# Nanobody Changes Against a RusA-like Endonuclease: Worked Trials

The target is the Holliday junction resolvase RusA-like endonuclease from Desulfovibrionaceae, and the binder is a nanobody, numbered sequentially along the chain shown.

Target sequence: MKLVVKIVPKAQMRARHGVVNGFSRTYKDKRQAAEEEALMTLLGPYQPTQPFQGQLLLGVKAFLPIPSSKTKTFKNLARKGVVRPTTKPDLDNLLKHVKDCLSKLRFWEDDKLVVGYLPHTGKYYSDEPRWEIEILECPHV

Starting binder sequence: EVQLVESGGGVVQPGGSLRLSCVASRIDLSLHIMAWYRQTPGNQRDWLATIFRKGGTNYADSVKGRFTVSRDNAKNTVYLQMNSLRPEDTALYYCRDFEYGYWGQGTLVTVSS

Here is the predicted structure of the unmutated complex.
Amino acid sequence: MKLVVKIVPKAQMRARHGVVNGFSRTYKDKRQAAEEEALMTLLGPYQPTQPFQGQLLLGVKAFLPIPSSKTKTFKNLARKGVVRPTTKPDLDNLLKHVKDCLSKLRFWEDDKLVVGYLPHTGKYYSDEPRWEIEILECPHV
Amino acid sequence: EVQLVESGGGVVQPGGSLRLSCVASRIDLSLHIMAWYRQTPGNQRDWLATIFRKGGTNYADSVKGRFTVSRDNAKNTVYLQMNSLRPEDTALYYCRDFEYGYWGQGTLVTVSS
Repeated sequence: MKLVVKIVPKAQMRARHGVVNGFSRTYKDKRQAAEEEALMTLLGPYQPTQPFQGQLLLGVKAFLPIPSSKTKTFKNLARKGVVRPTTKPDLDNLLKHVKDCLSKLRFWEDDKLVVGYLPHTGKYYSDEPRWEIEILECPHV
Repeated sequence: EVQLVESGGGVVQPGGSLRLSCVASRIDLSLHIMAWYRQTPGNQRDWLATIFRKGGTNYADSVKGRFTVSRDNAKNTVYLQMNSLRPEDTALYYCRDFEYGYWGQGTLVTVSS
């Protein structure tokens, strides 16, 4: 399965911690909830009738906006994939955000079925910010 | 205890219509992404439709144009309007909460002559 989601990639925020009724609790930021829904809305048309049940490889390209303040040379290299983002958001948090949204929409039975990442997984620059997501069933070899 | 209760199932002739309801207790459905599924004997549950908190909807190809999902937040209820029913729509119908993964117990729809 290959899909393209035309939205600026966002990373998962850190969980918030507080005390409720004398107990420590972890809870979701309101902005995180809104960003999850935005991504899930755009993933919805790709939702499978049946979740993937076997072992999976996941590929994720997060295409981030090219900063407008950079030189023409930088922007040209960024478009070619030669220069890639080395600032926030962190790749691990981008992957966690995508995986949580895919899990909630039941693209797979359980996210532990993701046994590895495809080699192209990473952060990139583009004039057209988007997610590119690939889910491969990993056949027995 | 959180509960989702489906109702409105029954027996209907081909080409007929039914409206299913899913009423929630102890959760506020206005804060949840909700979905409808169906299951035939010996098969897994099939996704049919999703309704987002802001009212956006998605449908499986098998039901697009025939089924409509909606919500009434004042009644804490999600609906599935099923039109132009076919014998292959015979199934046990479930609602589901995507935030926490709760399932209802299902309501049976039978489409037969």

Every structure and every binding outcome below is a computer prediction, not a laboratory measurement.

## Trial 1: F98L

The first parent is the starting design. Its F98, in CDR3, packs against M40, Q47 and L105 of the target. The change swaps this aromatic ring for leucine, which is smaller but still nonpolar. Choose one label for F98L: beneficial, detrimental or neutral.

Result: Beneficial, by prediction; F98L ranks better and becomes the new parent. L98 makes only light contact, with the target's K104 and L105, while the binder's W103 now packs on the target's R106. The smaller side chain may leave room for that tryptophan contact, though the contacts alone do not settle why the design improves.

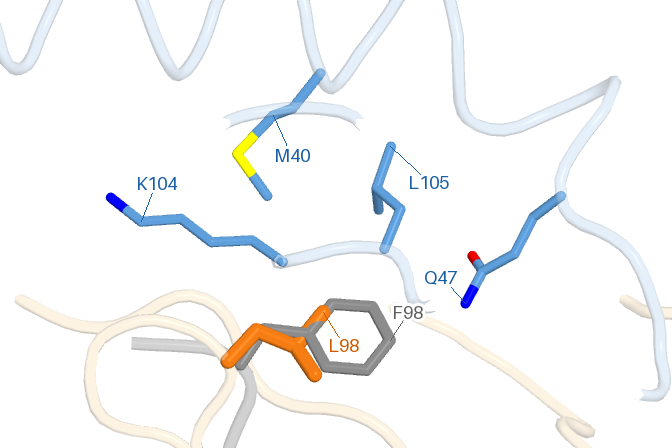
Close-up of F98L, with the old side chain in gray, the new one in orange and target residues M40, Q47, K104 and L105 in blue. Here and below, any dashes link polar atoms that lie close in one sampled model; the text follows the consensus of the predictions, so the two can differ.

## Trial 2: D28I

D28 lies in CDR1 and has no lasting contact with the target in the parent. The change replaces its negative charge with a greasy, branched side chain. Weaker or stronger: the binder with D28I?

Result: Weaker, by prediction, and the parent stays as it was. I28 does not make a lasting target contact either, so the interface offers no explanation for the drop.

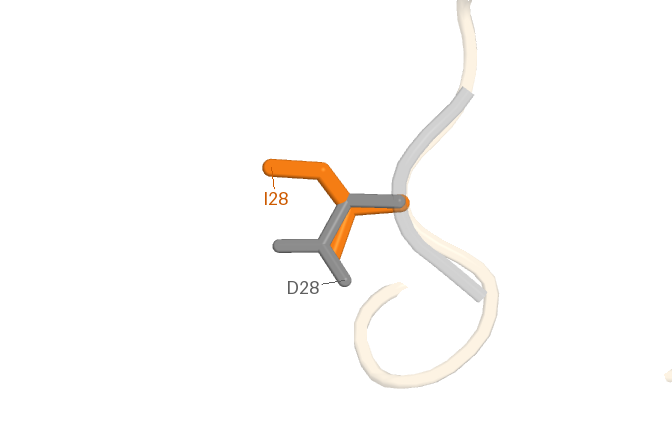
Close-up of D28I, where no target residue is close enough to be drawn.

## Trial 3: R53Y, R96A, E99D

Three changes arrive together. R53, in CDR2, forms a salt bridge with the target's E37, packs on it, and hydrogen-bonds to it through its own backbone. R96, in CDR3, packs on the target's R106 despite the matching positive charges. E99, also in CDR3, forms salt bridges with K28 and K104, with the like-charged E36 nearby. True or false: relative to the parent, this set would favor binding to the target.

Result: False; predicted binding is about the same, and the parent is kept. Y53 packs on A33, A34 and E37 and keeps the backbone hydrogen bond, but the salt bridge is gone. A96 has no lasting contact, whereas D99 keeps both salt bridges. The likely reason for the even result is that new packing and the retained acid offset what is lost, but the set cannot show what each change contributes.

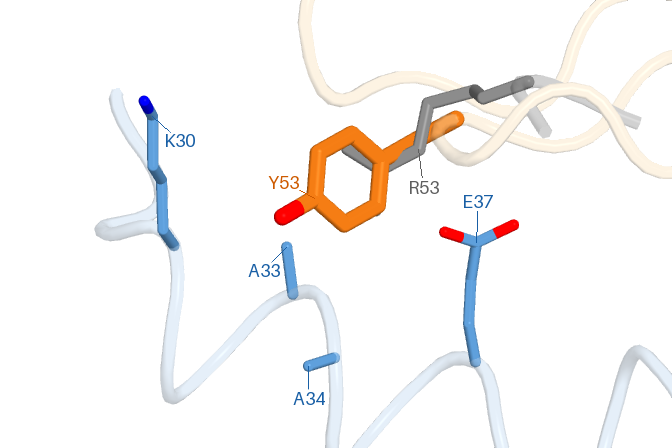
Close-up of R53Y, with target residues K30, A33, A34 and E37.

## Trial 4: T50F, F52Y, R96S

The parent's T50, in CDR2, hydrogen-bonds to the target's Q47. Nearby F52 packs on E37, M40 and T41, and R96 packs on R106. The changes put a large ring at 50, add a hydroxyl to the ring at 52, and shorten 96 to a small polar residue. Choose one label for the set: beneficial, detrimental or neutral.

Result: Detrimental, by a large predicted margin; the parent does not change. The model finds no trustworthy placement for this variant on the target, so there are no new contacts to read. With three changes at once, the blame cannot be assigned here.

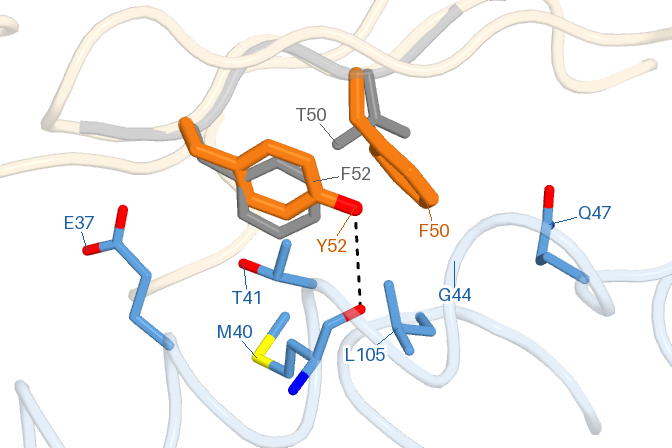
Close-up of T50F and F52Y, with target residues E37, M40, T41, G44, Q47 and L105.

## Trial 5: K54N, N58L, R96Q

K54, in CDR2, hydrogen-bonds to the target's E37 through its backbone. N58, in the same loop, packs on G44, and R96 packs on R106. The changes remove two positive charges and make position 58 nonpolar. Weaker or stronger: the binder with all three?

Result: Weaker, and by a wide predicted margin, so the parent carries on. Again the modelled complex is too uncertain to give reliable contacts. Nothing here separates the effect of N58L from that of K54N or R96Q.

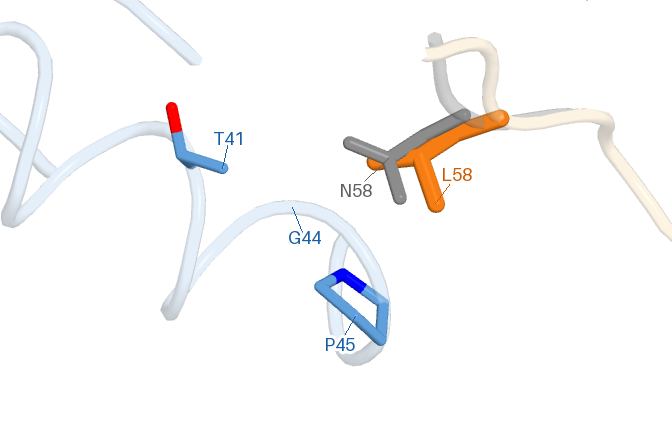
Close-up of N58L, with target residues T41, G44 and P45.

## Trial 6: I33R, F52Q, R96Y

I33, in CDR1, packs on E37 and M40 of the target. F52 covers E37, M40 and T41, and R96 lies against R106. The changes place a charge at 33, a polar amide at 52 and an aromatic ring at 96. True or false: relative to the parent, this set would favor binding to the target.

Result: False; it is predicted to disfavor binding strongly, and the parent remains. No dependable arrangement of the two chains emerges. Two nonpolar side chains are lost together near M40, which may matter, but the three effects are not separated.

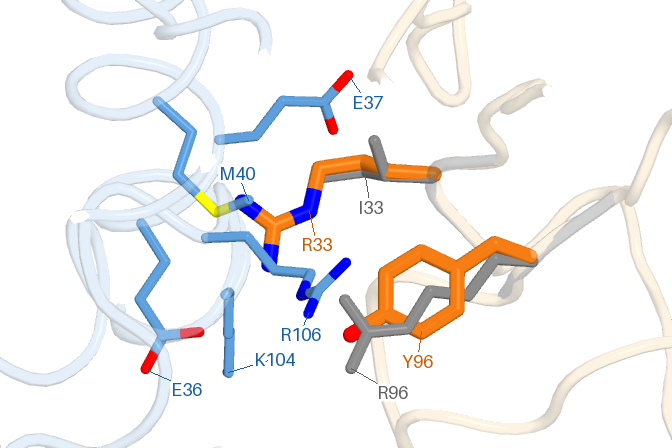
Close-up of I33R and R96Y, with the variant laid onto the earlier design's pose and target residues E36, E37, M40, K104 and R106 drawn.

## Trial 7: T50Y

This change acts alone. T50 is a small residue whose hydrogen bond reaches the target's Q47; tyrosine keeps a hydroxyl but adds a bulky ring. Choose one label for T50Y: beneficial, detrimental or neutral.

Result: Detrimental, with a large predicted loss, and the parent is unchanged. The binder no longer has a clear modelled position on the target. Size is the likely problem, since tyrosine can still form hydrogen bonds.

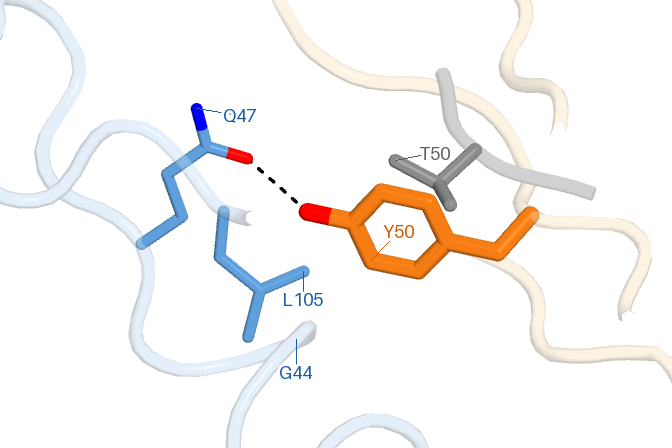
Close-up of T50Y, with target residues G44, Q47 and L105.

## Trial 8: E99S

In the parent, E99 forms salt bridges with the target's K28 and K104, although the acidic E36 is also close. Serine is smaller, polar and uncharged. Weaker or stronger: the binder with E99S?

Result: Weaker, far more so than a modest loss, by prediction; E99 stays in the parent. The model cannot place the variant with confidence. The probable reason is the missing negative charge, which serine cannot supply to the two lysines.

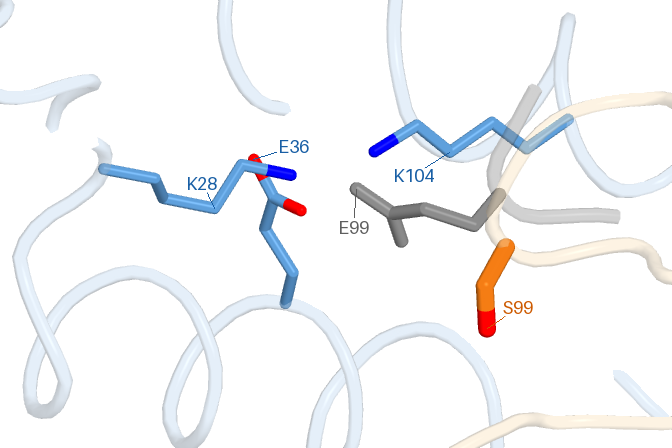
Close-up of E99S, with target residues K28, E36 and K104.

## Trial 9: R53Y

Here the arginine at 53 is changed by itself. In the parent it has a salt bridge to E37, packs on that residue and forms a hydrogen bond to it from its backbone. Tyrosine offers an aromatic ring without the positive charge. True or false: relative to the parent, R53Y would favor binding to the target.

Result: False; it is predicted to disfavor binding by a large margin, and the parent holds. No reliable contacts can be read for Y53. Loss of the charge facing E37 is a likely cause. Yet the same change is tolerated beside R96A and E99D, so its effect depends on its companions.

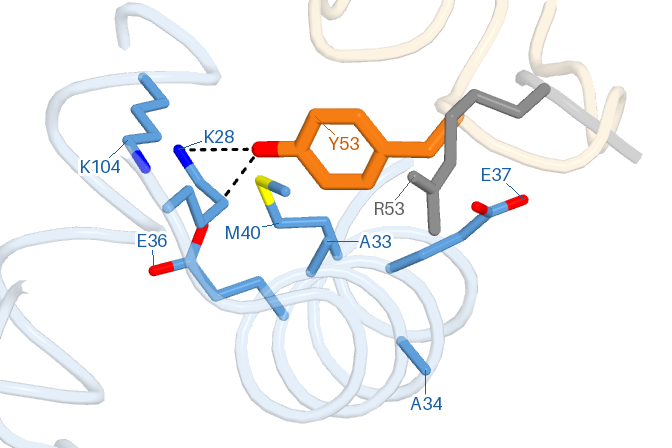
Close-up of R53Y, with target residues K28, A33, A34, E36, E37, M40 and K104.

## Trial 10: E99K

The parent's E99 is again the residue in question, with its salt bridges to the target's K28 and K104. Lysine reverses its charge. Choose one label for E99K: beneficial, detrimental or neutral.

Result: Detrimental, again by a large predicted margin; the parent is retained. K99 keeps just a slight contact with K104, and both salt bridges disappear. Repulsion between positive charges is the likely reason.

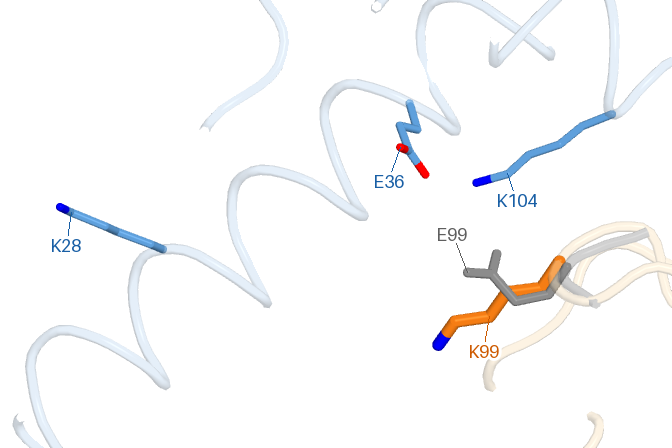
Close-up of E99K, with target residues K28, E36 and K104.

## Trial 11: I33R

I33 packs on E37 and M40 of the target. This single change puts a long, positively charged side chain where a nonpolar one had been. Weaker or stronger: the binder with I33R?

Result: Weaker, by a large predicted amount, and I33 remains in the parent. The variant's position on the target is unresolved. An arginine might have been expected to suit E37, but its charge and size probably fit poorly beside M40.

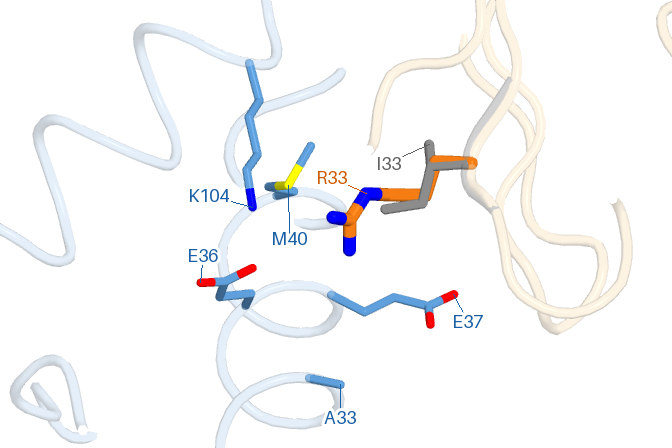
Close-up of I33R, with the variant laid onto the earlier design's pose and target residues A33, E36, E37, M40 and K104 drawn.

## Trial 12: R53D

R53 meets the target's E37 through a salt bridge, packing and a backbone hydrogen bond. Aspartate is shorter and carries the opposite charge. True or false: relative to the parent, R53D would favor binding to the target.

Result: False; the change is predicted to disfavor binding greatly, leaving the parent in place. D53 still packs on E37, but now as one acid beside another, and W103 loses its contact with R106. Repulsion at E37 is the likely reason.

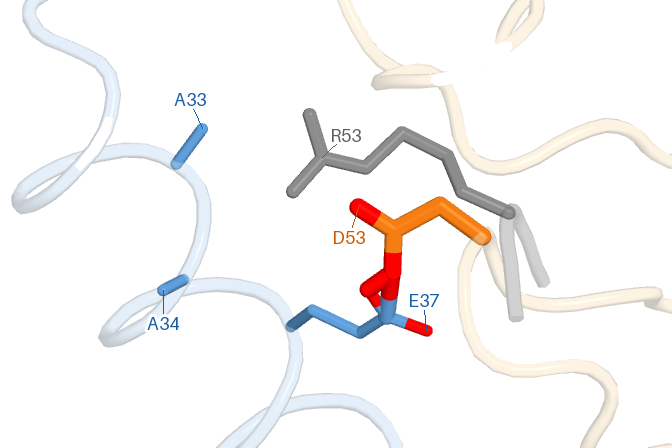
Close-up of R53D, with target residues A33, A34 and E37.

## Trial 13: H32S

H32 sits in CDR1 and has no lasting contact with the target. Serine is smaller and lacks the ring. Choose one label for H32S: beneficial, detrimental or neutral.

Result: Beneficial, by prediction; the design ranks better, and S32 enters the new parent. S32 has no lasting target contact either, so the gain cannot be explained from the interface.

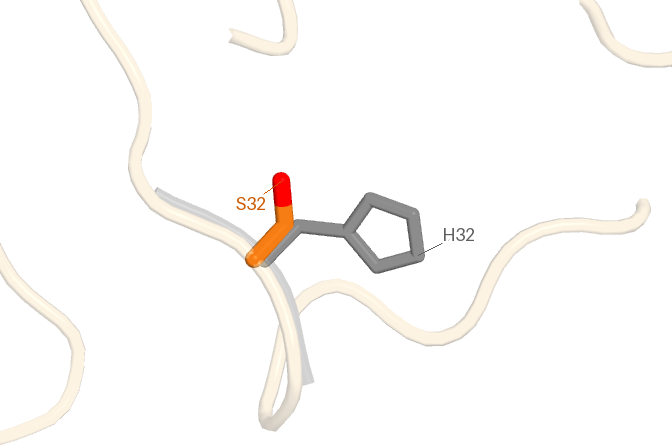
Close-up of H32S, where no target residue is close enough to be drawn.

## Trial 14: G56I, N58H, Y100D

Of these three residues, only N58 touches the target in the parent, packing on G44 and P45. G56, in CDR2, and Y100, in CDR3, have no lasting contact. The changes add a nonpolar side chain at 56, a ring at 58 and a negative charge at 100. Weaker or stronger: the binder with all three?

Result: Stronger, by prediction, and the set is carried forward as the new parent. I56 packs on T41, and H58 packs on T41, G44 and P45. D100 forms a salt bridge with R25, packs on it and hydrogen-bonds to T26. Elsewhere, D97 also pairs with R25, I27 packs on R25, and Q44 packs on Q53, while T50 loses its hydrogen bond to Q47. The added contacts probably help as a group, but their shares are unknown.

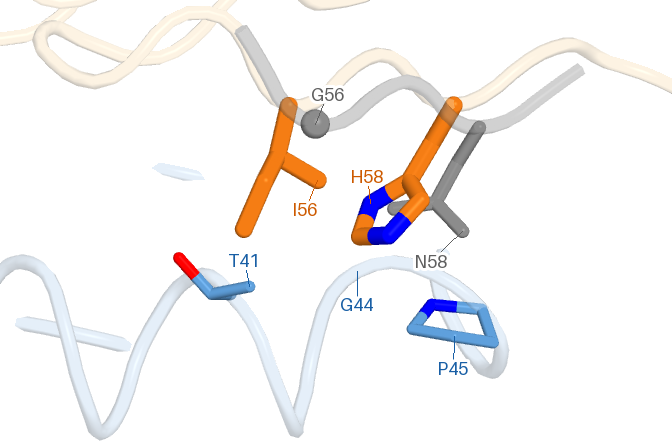
Close-up of G56I and N58H, with target residues T41, G44 and P45.

## Trial 15: L98K

L98, kept since the first trial, lies lightly against M40, K104 and L105 of the target. Lysine is longer and positively charged. True or false: relative to the parent, L98K would favor binding to the target.

Result: False; it is predicted to disfavor binding by a wide margin, and L98 stays. K98 hydrogen-bonds to the backbone of K104 and L105, but I27 and D97 lose their contacts with R25, and W47 no longer packs on T49. A positive charge near K104 is a likely source of trouble, one the new hydrogen bonds do not offset.

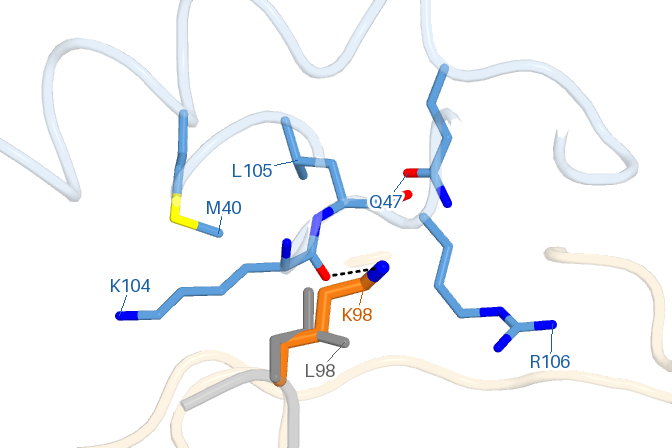
Close-up of L98K, with target residues M40, Q47, K104, L105 and R106.

## Trial 16: D100G

D100 forms a salt bridge with the target's R25, packs on it and hydrogen-bonds to T26. Glycine removes the side chain altogether. Choose one label for D100G: beneficial, detrimental or neutral.

Result: Detrimental, by prediction, and the parent keeps D100. G100 has no lasting contact, and both I27 and D97 lose their contacts with R25. The likely reason is the loss of the acid facing R25.

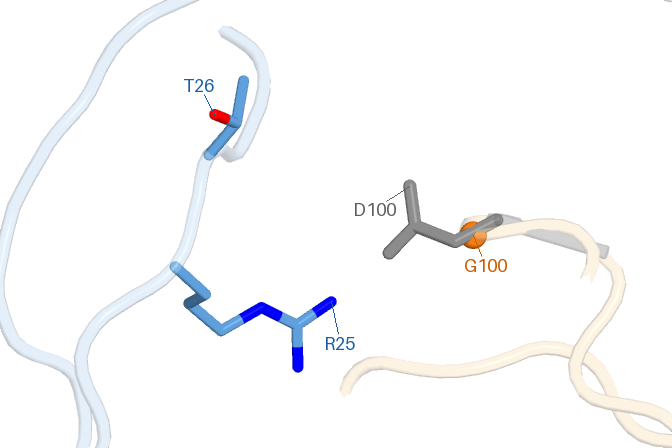
Close-up of D100G, with target residues R25 and T26.

## The overall best design

The best design is the parent from Trial 14, which combines F98L, H32S, G56I, N58H and Y100D. It is predicted to bind far better than the starting design, with moderate confidence in its modelled interface.

Final binder sequence: EVQLVESGGGVVQPGGSLRLSCVASRIDLSLSIMAWYRQTPGNQRDWLATIFRKGITHYADSVKGRFTVSRDNAKNTVYLQMNSLRPEDTALYYCRDLEDGYWGQGTLVTVSS

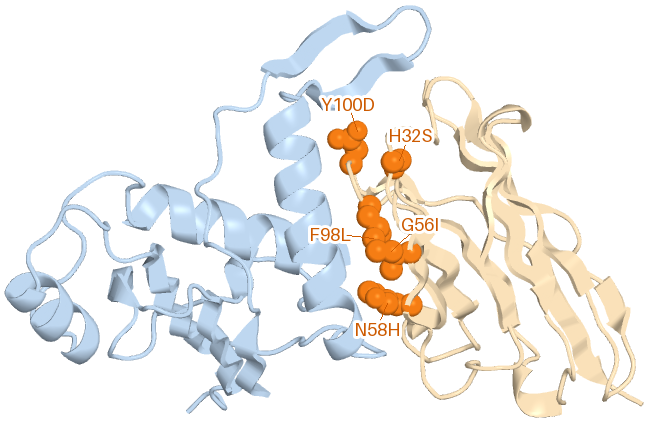
The whole final complex, with the target in pale blue, the binder in pale orange and the side chains that differ from the start shown as orange spheres.

## What this target wants from a binder

The predictions favor matching charge along the target's surface. Position 99 needs an acid facing K28 and K104: serine and lysine each rank far worse, while aspartate keeps the salt bridges within a set that ranks about the same. Position 53 favors arginine opposite E37. Aspartate is strongly disfavored there, and tyrosine is tolerated only in one combination. At position 100, aspartate facing R25 is favored over glycine.

Position 33 favors a nonpolar side chain near M40, and arginine is best avoided. Position 98 favors leucine over both phenylalanine and lysine. Position 50 favors small threonine over bulky tyrosine, although its hydrogen bond to Q47 seems dispensable, since the best design lacks it.

Other lessons are less certain. I56 and H58 add contacts around T41, G44 and P45, but their separate value is untested. F52 packs well in the best design, yet its replacements were tried only in sets, as were those of K54 and R96. Away from the interface, the predictions favor S32 over histidine and D28 over isoleucine, for reasons the contacts do not reveal.